Side-chain changes in a nanobody modelled against phosphoglycerate dehydrogenase

The surface covered by the nanobody, on phosphoglycerate dehydrogenase from Bifidobacterium moukalabense, comprised a helical face bearing hydrophobic and basic side chains, a short strand and neighbouring loops. All structures and changes in binding described here were predicted by computation, not observed in experiments.

Target sequence: MNNVLSIAWKLEWLQVHGYVREINGEQTLSTKALSLISKVPVVRLRLAVAKGMLEEGNTFHIPEDMLRDMRRGIKELQAKYNTTSMIEILYAEATK

Starting nanobody: QVQLQESGGGLVQAGGSLRLSCAASRSIDDFFAINWYRQPPGMQRELVATILLPFGTGYADSVKGRFTISRDRARNTVYLQMNSLKPEDTGVYYCNALELDPSSDDDYDYWGQGTQVTVSS

Modelled complex:
């Protein structure tokens, strides 16, 4: 009955809890949040950051195999929650 | 389906600025990536800037610090602010959106028709 939280409310919740931050006027996922939504282990993401292949707020150089794995993980969550909304998926994973 | 419409291209002198717009017919928050590509004269199309997982941005090294991708969710529009333009930035700029298909290994690619940017010396 009380599951009518708006996308805007969920985004604010995610921002307050450190999953989403604003960098240069754009919202960006923390490494933990990116791991949750994509199912890519956080240690792989942190290794990519250390190699300069992923930078918080700059995703241009992500390796193709990591992008493929991210897409697969997101699709699994889209099916699990029956939604394409990235905010809905992230909120659901962060609050379970 | 999704329709993408670019605008804002034109002729500008080196050092100048332009802002490109990509208006989408649907919510931009549902895409895995929204991208700006450019095709220089006689060359292959190249990725310039991206919004990935609607929350992360990224830039080609040749434009980093000069170009900024942004969005207005209420208007379903993505922008490319291009500052300190150089003649080598000349080309047709395309908006692209990638929509994931959870039922298959293939995804949906949507392309705009492009907008010309010409930077003179």
């Amino acid at each position: 009955m009380n599951n009518v939280l708006s996308i805007a409310w969920k985004l604010e919740w995610l921002q307050v809890h450190g999953y989403v931050r604003e960098i240069n006027g754009e919202q960006t996922l923390s490494t933990k949040a990116l791991s949750l939504i994509s199912k890519v282990p956080v240690v792989r993401l942190r290794l990519a950051v250390a190699k300069g292949m992923l930078e918080e707020g700059n995703t241009f150089h992500i390796p193709e195999d990591m992008l493929r794995d991210m897409r697969r993980g997101i699709k699994e969550l889209q099916a699990k929650y029956n939604t394409t909304s990235m905010i809905e998926i992230l909120y659901a994973e962060a609050t379970k | 389906q999704v329709q993408l419409q670019e605008s804002g291209g034109g002729l500008v002198q080196a050092g100048g600025s332009l802002r490109l717009s990509c208006a989408a017919s649907r919510s931009i928050d549902d895409f895995f990536a929204i991208n700006w590509y450019r095709q220089p004269p006689g060359m292959q199309r190249e990725l310039v800037a991206t919004i990935l997982l609607p929350f992360g941005t990224g830039y080609a090294d040749s434009v980093k610090g000069r170009f900024t991708i942004s969005r207005d969710r209420a208007r379903n529009t993505v922008y490319l602010q291009m500052n300190s333009l150089k003649p080598e930035d000349t080309g047709v700029y395309y908006c692209n959106a990638l929509e994931l298909d959870p039922s298959s290994d293939d995804d949906y690619d949507y392309w705009g028709q492009g907008t010309q940017v010409t930077v003179s010396s």

Residues were numbered sequentially along each chain, without an antibody numbering scheme. Of the binder's three recognition loops, CDR1 and CDR3 initially met the target helix carrying Arg71, Ile74 and Lys75. CDR2 lay against the target strand from Glu26 to Leu29 and the loop around Thr59, with framework residues contributing nearby. Each trial made one change to the running best, which at first was the starting nanobody.

Trial 1 made the change Leu100→Ser in CDR3, where the leucine had rested against target Arg71, Ile74 and Lys75. The design ranked worse. Serine reached only Lys75, suggesting that a small polar side chain could not replace leucine's cover of Ile74 and the hydrocarbon stems of the basic residues.

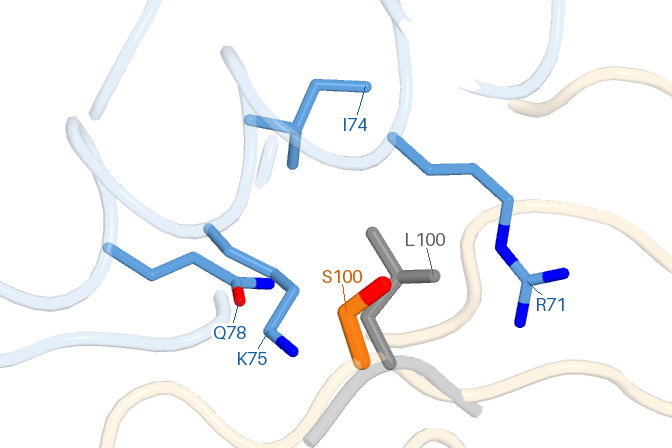
Leu100→Ser is shown with the old side chain in gray, the new one in orange, and target Arg71, Ile74, Lys75 and Gln78 in blue. Dashes in these pictures mark polar contacts in a single prediction; the text follows the consensus of the predictions, so the two can differ.

In trial 2, Leu100→Tyr replaced the same helix-contacting leucine with an aromatic residue. Computed binding went down sharply. No reliable bound arrangement emerged, so new contacts could not be assigned, but the two substitutions together suggested a site suited to a medium-sized aliphatic group.

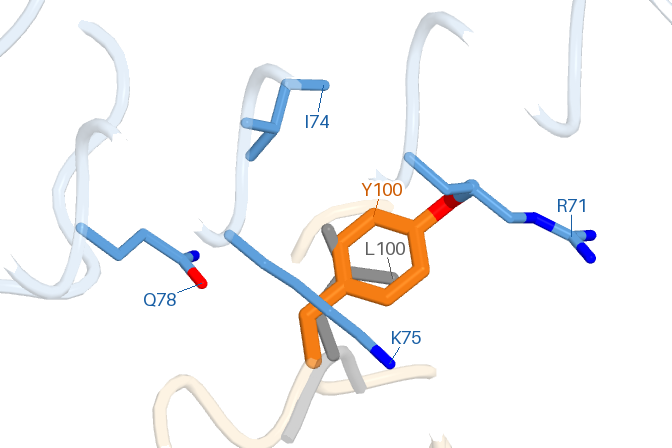
Leu100→Tyr is shown with target Arg71, Ile74, Lys75 and Gln78.

Trial 3 introduced Glu99→Leu at a CDR3 position with no persistent target contact. The predicted effect was positive, and this design became the running best. Leucine made no lasting contact either, but in CDR1, Asp29 now touched target Ile87 and Asp30 hydrogen-bonded to target Thr84. The benefit may have been indirect, arising from how the binder's loops settled.

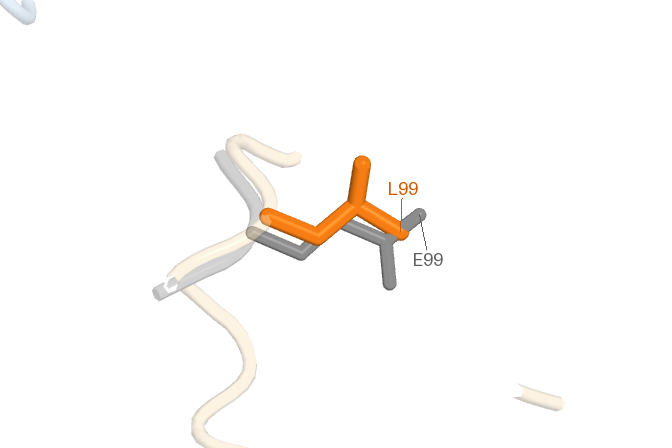
Glu99→Leu is shown with no target residue near enough to draw.

Trial 4 tested Thr57→Glu in CDR2, where threonine had formed hydrogen bonds, mostly through its backbone, with target Gly57, Asn58 and Thr59. The change was expected to reduce affinity. Glutamate kept the bonds to Asn58 and Thr59 but lost that to Gly57 and lay near target Glu26, where like charges probably repelled.

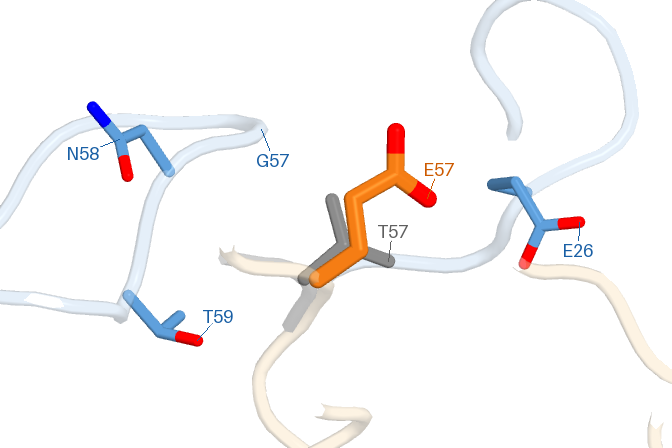
Thr57→Glu appears with target Glu26, Gly57, Asn58 and Thr59.

In trial 5, Phe55→Ile replaced a CDR2 ring that had contacted target Leu11, Val20, Gln27, Thr28, Leu29 and Ile87. Computed binding went up, and the change was carried forward. Isoleucine retained Val20 and the Gln27 to Leu29 stretch, while binder Leu53 gained target Ile37 and Met86, and binder Gly56 gained a backbone hydrogen bond to target Thr59. The smaller hydrophobic residue may have let the whole loop fit more closely.

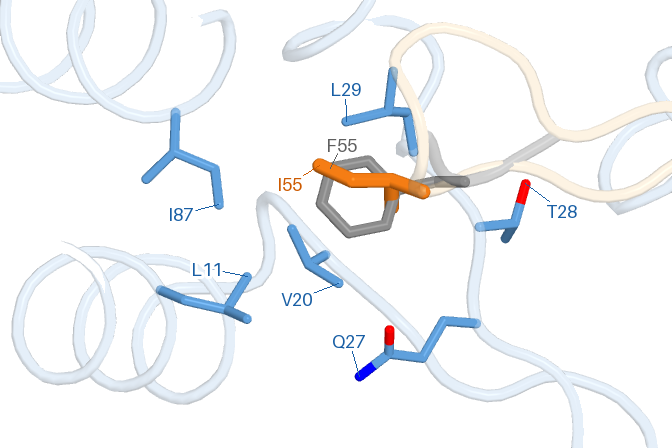
Phe55→Ile is shown among target Leu11, Val20, Gln27, Thr28, Leu29 and Ile87.

Trial 6 made Pro54→Leu at a CDR2 proline that only grazed target Met86. The variant ranked worse than the running best. Leucine lay against target Leu29 and formed a backbone hydrogen bond with it, but binder Leu53 lost target Leu29 and Ile37, and binder Phe32 lost target Met70. Proline's rigidity had perhaps kept its neighbours in position.

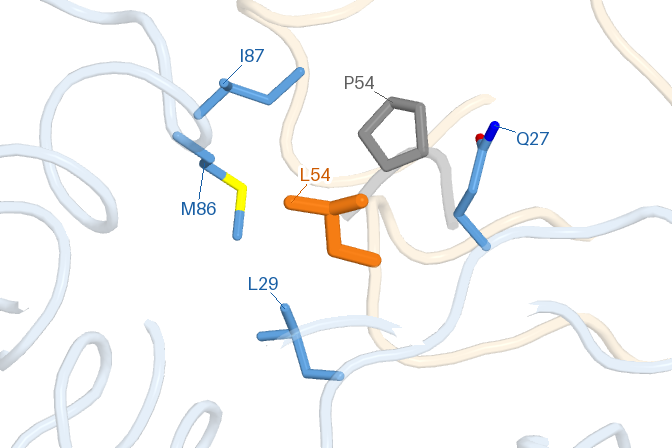
Pro54→Leu is shown with target Gln27, Leu29, Met86 and Ile87, the old binder overlaid on the new pose.

Trial 7 introduced Asp107→Tyr in CDR3, where aspartate had formed salt bridges with target Arg71 and Lys75. The predicted effect was strongly negative. Tyrosine leaned on target Arg71 but made neither bridge, and its packing apparently could not compensate for the missing charge.

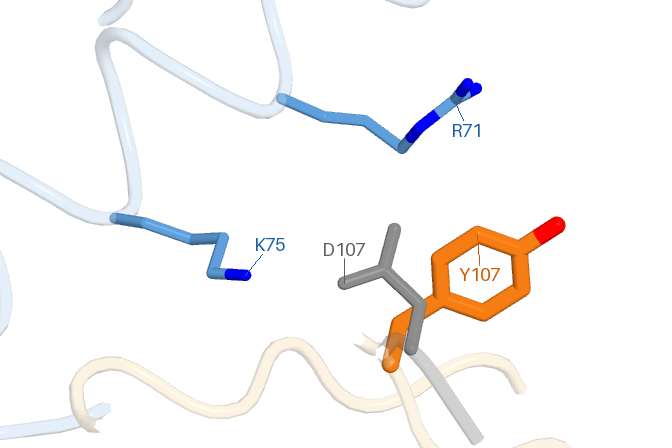
Asp107→Tyr appears beside target Arg71 and Lys75.

In trial 8, Asp107→Ala exchanged the same salt-bridging side chain for a methyl group. Computed binding went down steeply. Alanine made only marginal contact with target Lys75. Large penalties for both a bulky and a small neutral residue pointed to lost charge, more than size, as the cause.

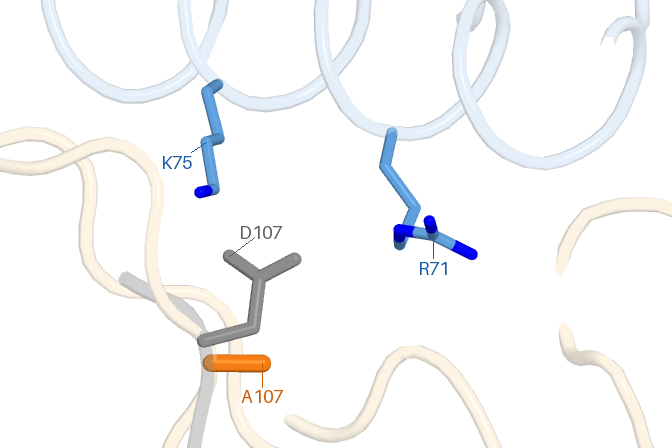
Asp107→Ala appears beside target Arg71 and Lys75.

Trial 9 tested Asp29→Arg in CDR1, at a residue whose backbone was hydrogen-bonded to that of target Met86. The design ranked far worse. Arginine found no stable partner on the target, and binder Phe32 and Leu53 lost hydrophobic contacts. Since the original bond involved only backbone atoms, the longer, oppositely charged side chain probably acted by shifting the loop.

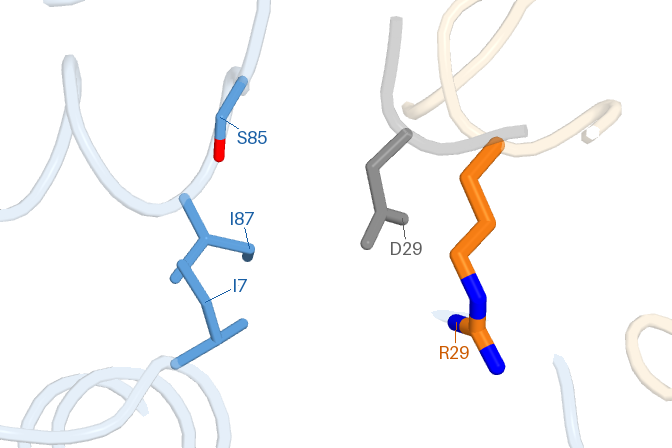
Asp29→Arg is shown with target Ile7, Ser85 and Ile87.

Trial 10 made Phe32→Gly in CDR1, where the ring had sat against target Leu67, Met70, Arg71 and Ile74. This was expected to reduce affinity greatly. The binder could no longer be placed with confidence, consistent with the ring serving as a hydrophobic anchor, although glycine's flexibility may also have contributed.

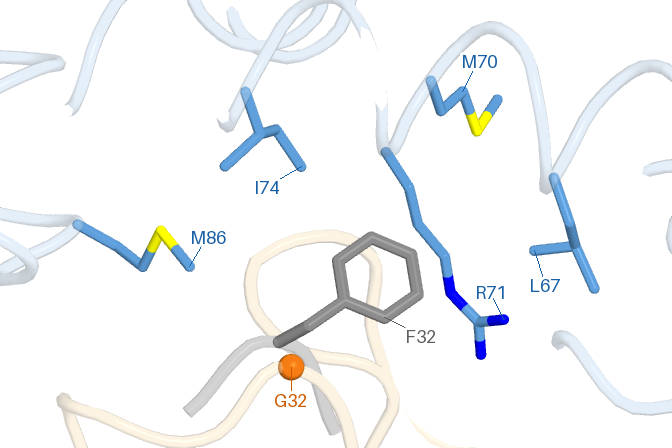
Phe32→Gly is shown with target Leu67, Met70, Arg71, Ile74 and Met86.

In trial 11, Pro102→Thr altered a CDR3 residue lying against target Lys75 and Gln78. Computed binding went down. Threonine touched the same residues, so the contacts did not explain the result; a loss of loop stiffness was one possibility.

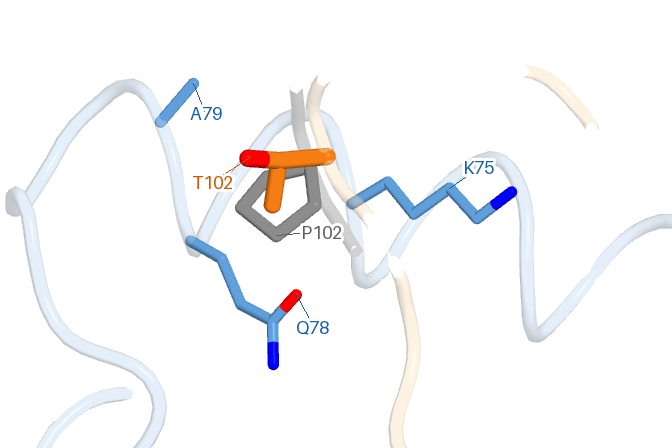
Pro102→Thr appears with target Lys75, Gln78 and Ala79.

Trial 12 reversed a CDR3 charge with Asp101→Lys, at a position that only brushed target Lys75. The predicted effect was negative. The new residue's backbone hydrogen-bonded to Lys75, but binder Pro102 lost its packing against target Lys75 and Gln78. A positive charge near this basic helix may have unsettled the loop.

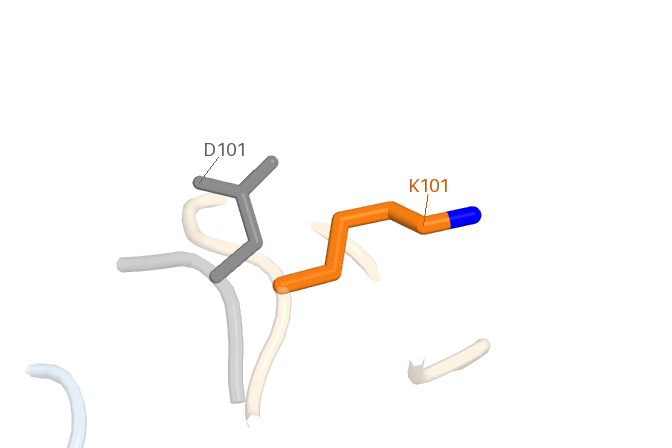
Asp101→Lys is shown with no target residue near enough to draw.

Trial 13 added a methyl group with Gly58→Ala in CDR2, where glycine had lightly touched target Asn58, Thr59 and Phe60. The variant ranked much worse. Alanine packed against Thr59 and Phe60, but binder Leu53, Ile55 and Gly56 lost contacts with target Met86, Thr28 and Thr59, respectively. Glycine probably allowed a close approach or backbone shape that alanine could not.

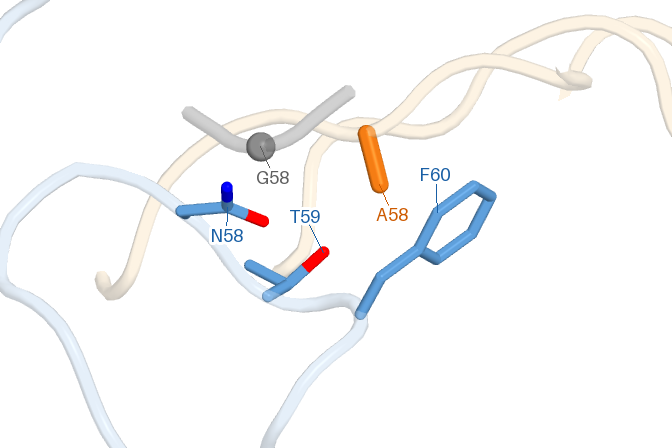
Gly58→Ala is shown with target Asn58, Thr59 and Phe60.

In trial 14, Leu52→His replaced a CDR2 leucine that had rested on target Thr59. Computed binding went down markedly. Histidine hydrogen-bonded to Thr59, but binder Asp29 lost its bond to target Met86, and binder Phe32 and Leu53 lost target Met70 and Leu29, respectively. The polar ring seemed to gain its bond at the expense of the surrounding fit.

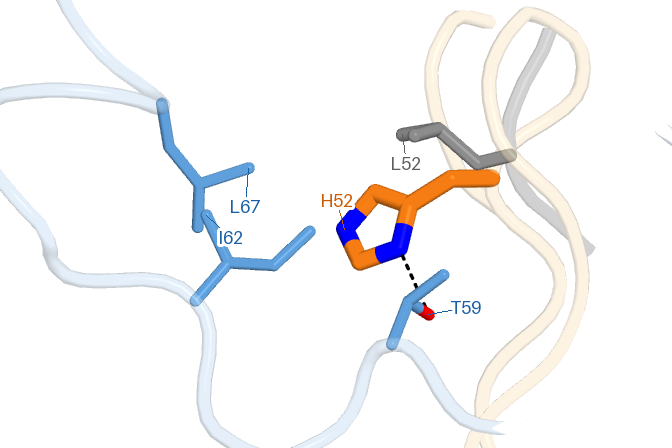
Leu52→His appears with target Thr59, Ile62 and Leu67.

Trial 15 tested Arg26→Lys in CDR1, where arginine had made glancing contact with target Thr84. The change was expected to reduce affinity. Lysine kept the charge but had no consistent target contact, and binder Ile55 lost target Thr28. These small differences offered no clear explanation.

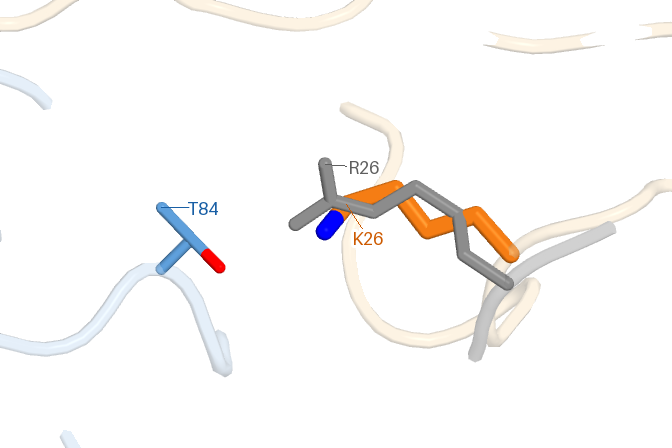
Arg26→Lys is shown near target Thr84.

Trial 16 introduced Asp107→Glu at the CDR3 residue that paired with target Arg71 and Lys75. Computed binding was essentially unchanged, and the running best kept aspartate. Glutamate preserved both salt bridges and packed against both partners. Set beside tyrosine and alanine, it suggested that this position needed a negative charge but allowed some latitude in length.

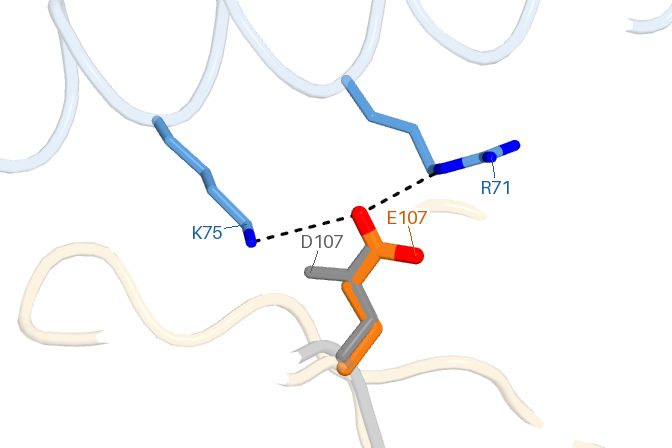
Asp107→Glu appears beside target Arg71 and Lys75.

In trial 17, Gly56→Leu added a side chain to a CDR2 residue whose backbone had hydrogen-bonded to target Thr59. The change was expected to enhance affinity, and the design became the running best. Leucine nestled against target Thr28, Leu29, Leu34 and Thr59. Filling this partly hydrophobic space apparently outweighed the loss of the hydrogen bond and of some packing by binder Leu52 and Leu53.

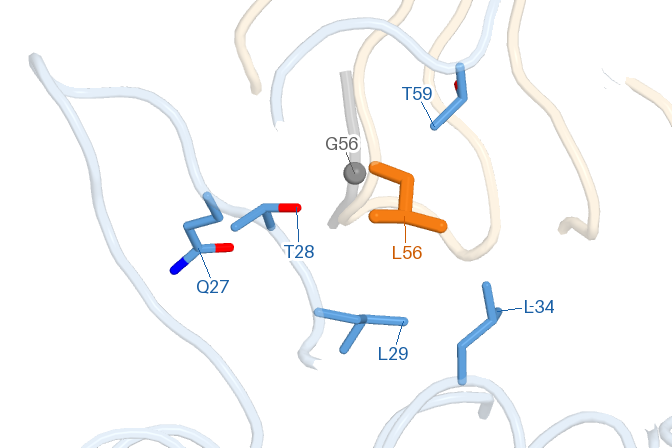
Gly56→Leu is shown among target Gln27, Thr28, Leu29, Leu34 and Thr59.

Trial 18 made Leu56→Tyr, replacing the leucine that contacted target Thr28, Leu29, Leu34 and Thr59. The design ranked worse. Tyrosine kept all these partners except Leu34, while binder Thr57 lost a hydrogen bond to target Thr59 and binder Lys64 lost its salt bridge with target Glu55. The larger, flatter side chain probably matched the space less well.

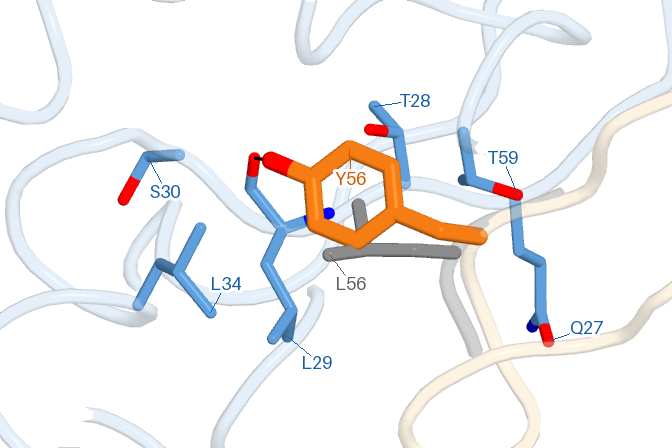
Leu56→Tyr is shown among target Gln27, Thr28, Leu29, Ser30, Leu34 and Thr59.

Trial 19 tested Thr57→Arg in CDR2, where threonine now hydrogen-bonded to target Glu26 and, through its backbone, to target Thr59. The predicted effect was about neutral, and threonine was retained. Arginine kept the backbone bonds, lay against Glu26 without forming a salt bridge, and hydrogen-bonded to the backbone of target Gln27. The position seemed to work largely through its backbone, tolerating a long basic side chain but not the acidic one tried earlier.

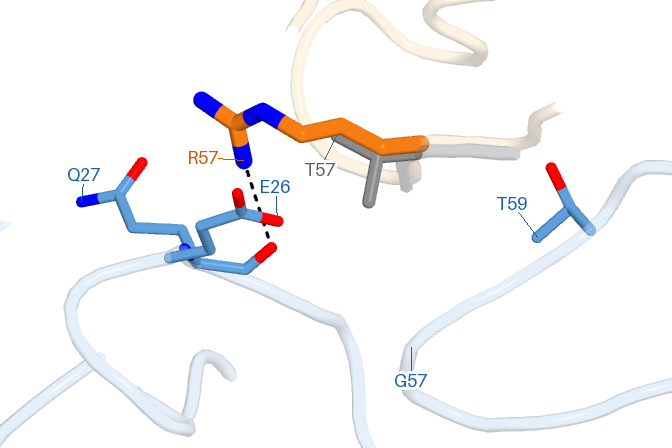
Thr57→Arg appears with target Glu26, Gln27, Gly57 and Thr59.

The best design overall came from trial 17 and combined Glu99→Leu, Phe55→Ile and Gly56→Leu. In predicted binding, it ranked far better than the starting nanobody.

Final sequence: QVQLQESGGGLVQAGGSLRLSCAASRSIDDFFAINWYRQPPGMQRELVATILLPILTGYADSVKGRFTISRDRARNTVYLQMNSLKPEDTGVYYCNALLLDPSSDDDYDYWGQGTQVTVSS

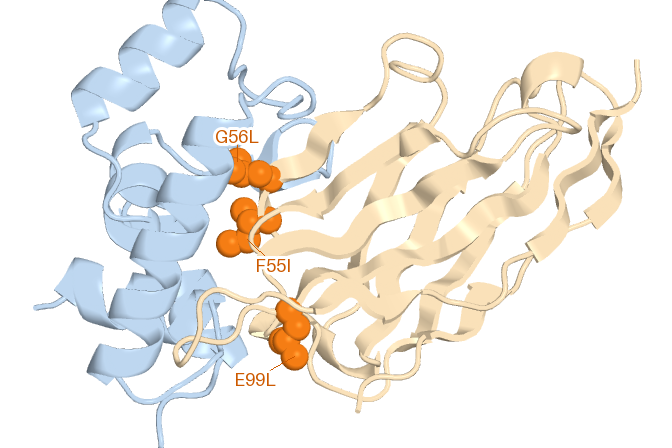
The whole final complex is shown with the target in pale blue, the binder in pale orange and the side chains that differ from the start as orange spheres.

Against the target's basic helix, the predictions favored a binder with a large hydrophobic residue at 32 (phenylalanine), a medium aliphatic one at 100 (leucine), and aspartate or glutamate at 107 to pair with target Arg71 and Lys75. Around target Leu29 they favored the branched aliphatic binder residues Ile55 and Leu56 over the aromatic alternatives tried. Along the target's Thr59 loop they favored backbone hydrogen bonds from binder position 57, as threonine or arginine, followed by glycine at 58. In supporting roles, the binder fared best with Leu99 and with Arg26, Asp29, Leu52, Pro54 and Pro102 retained.

The predictions argued against an acid at binder position 57 near target Glu26, a neutral residue at 107, and charge reversal at 29 or 101. They also disfavored the changes at 52, 54 and 58, which gained a local contact while neighbouring residues lost theirs.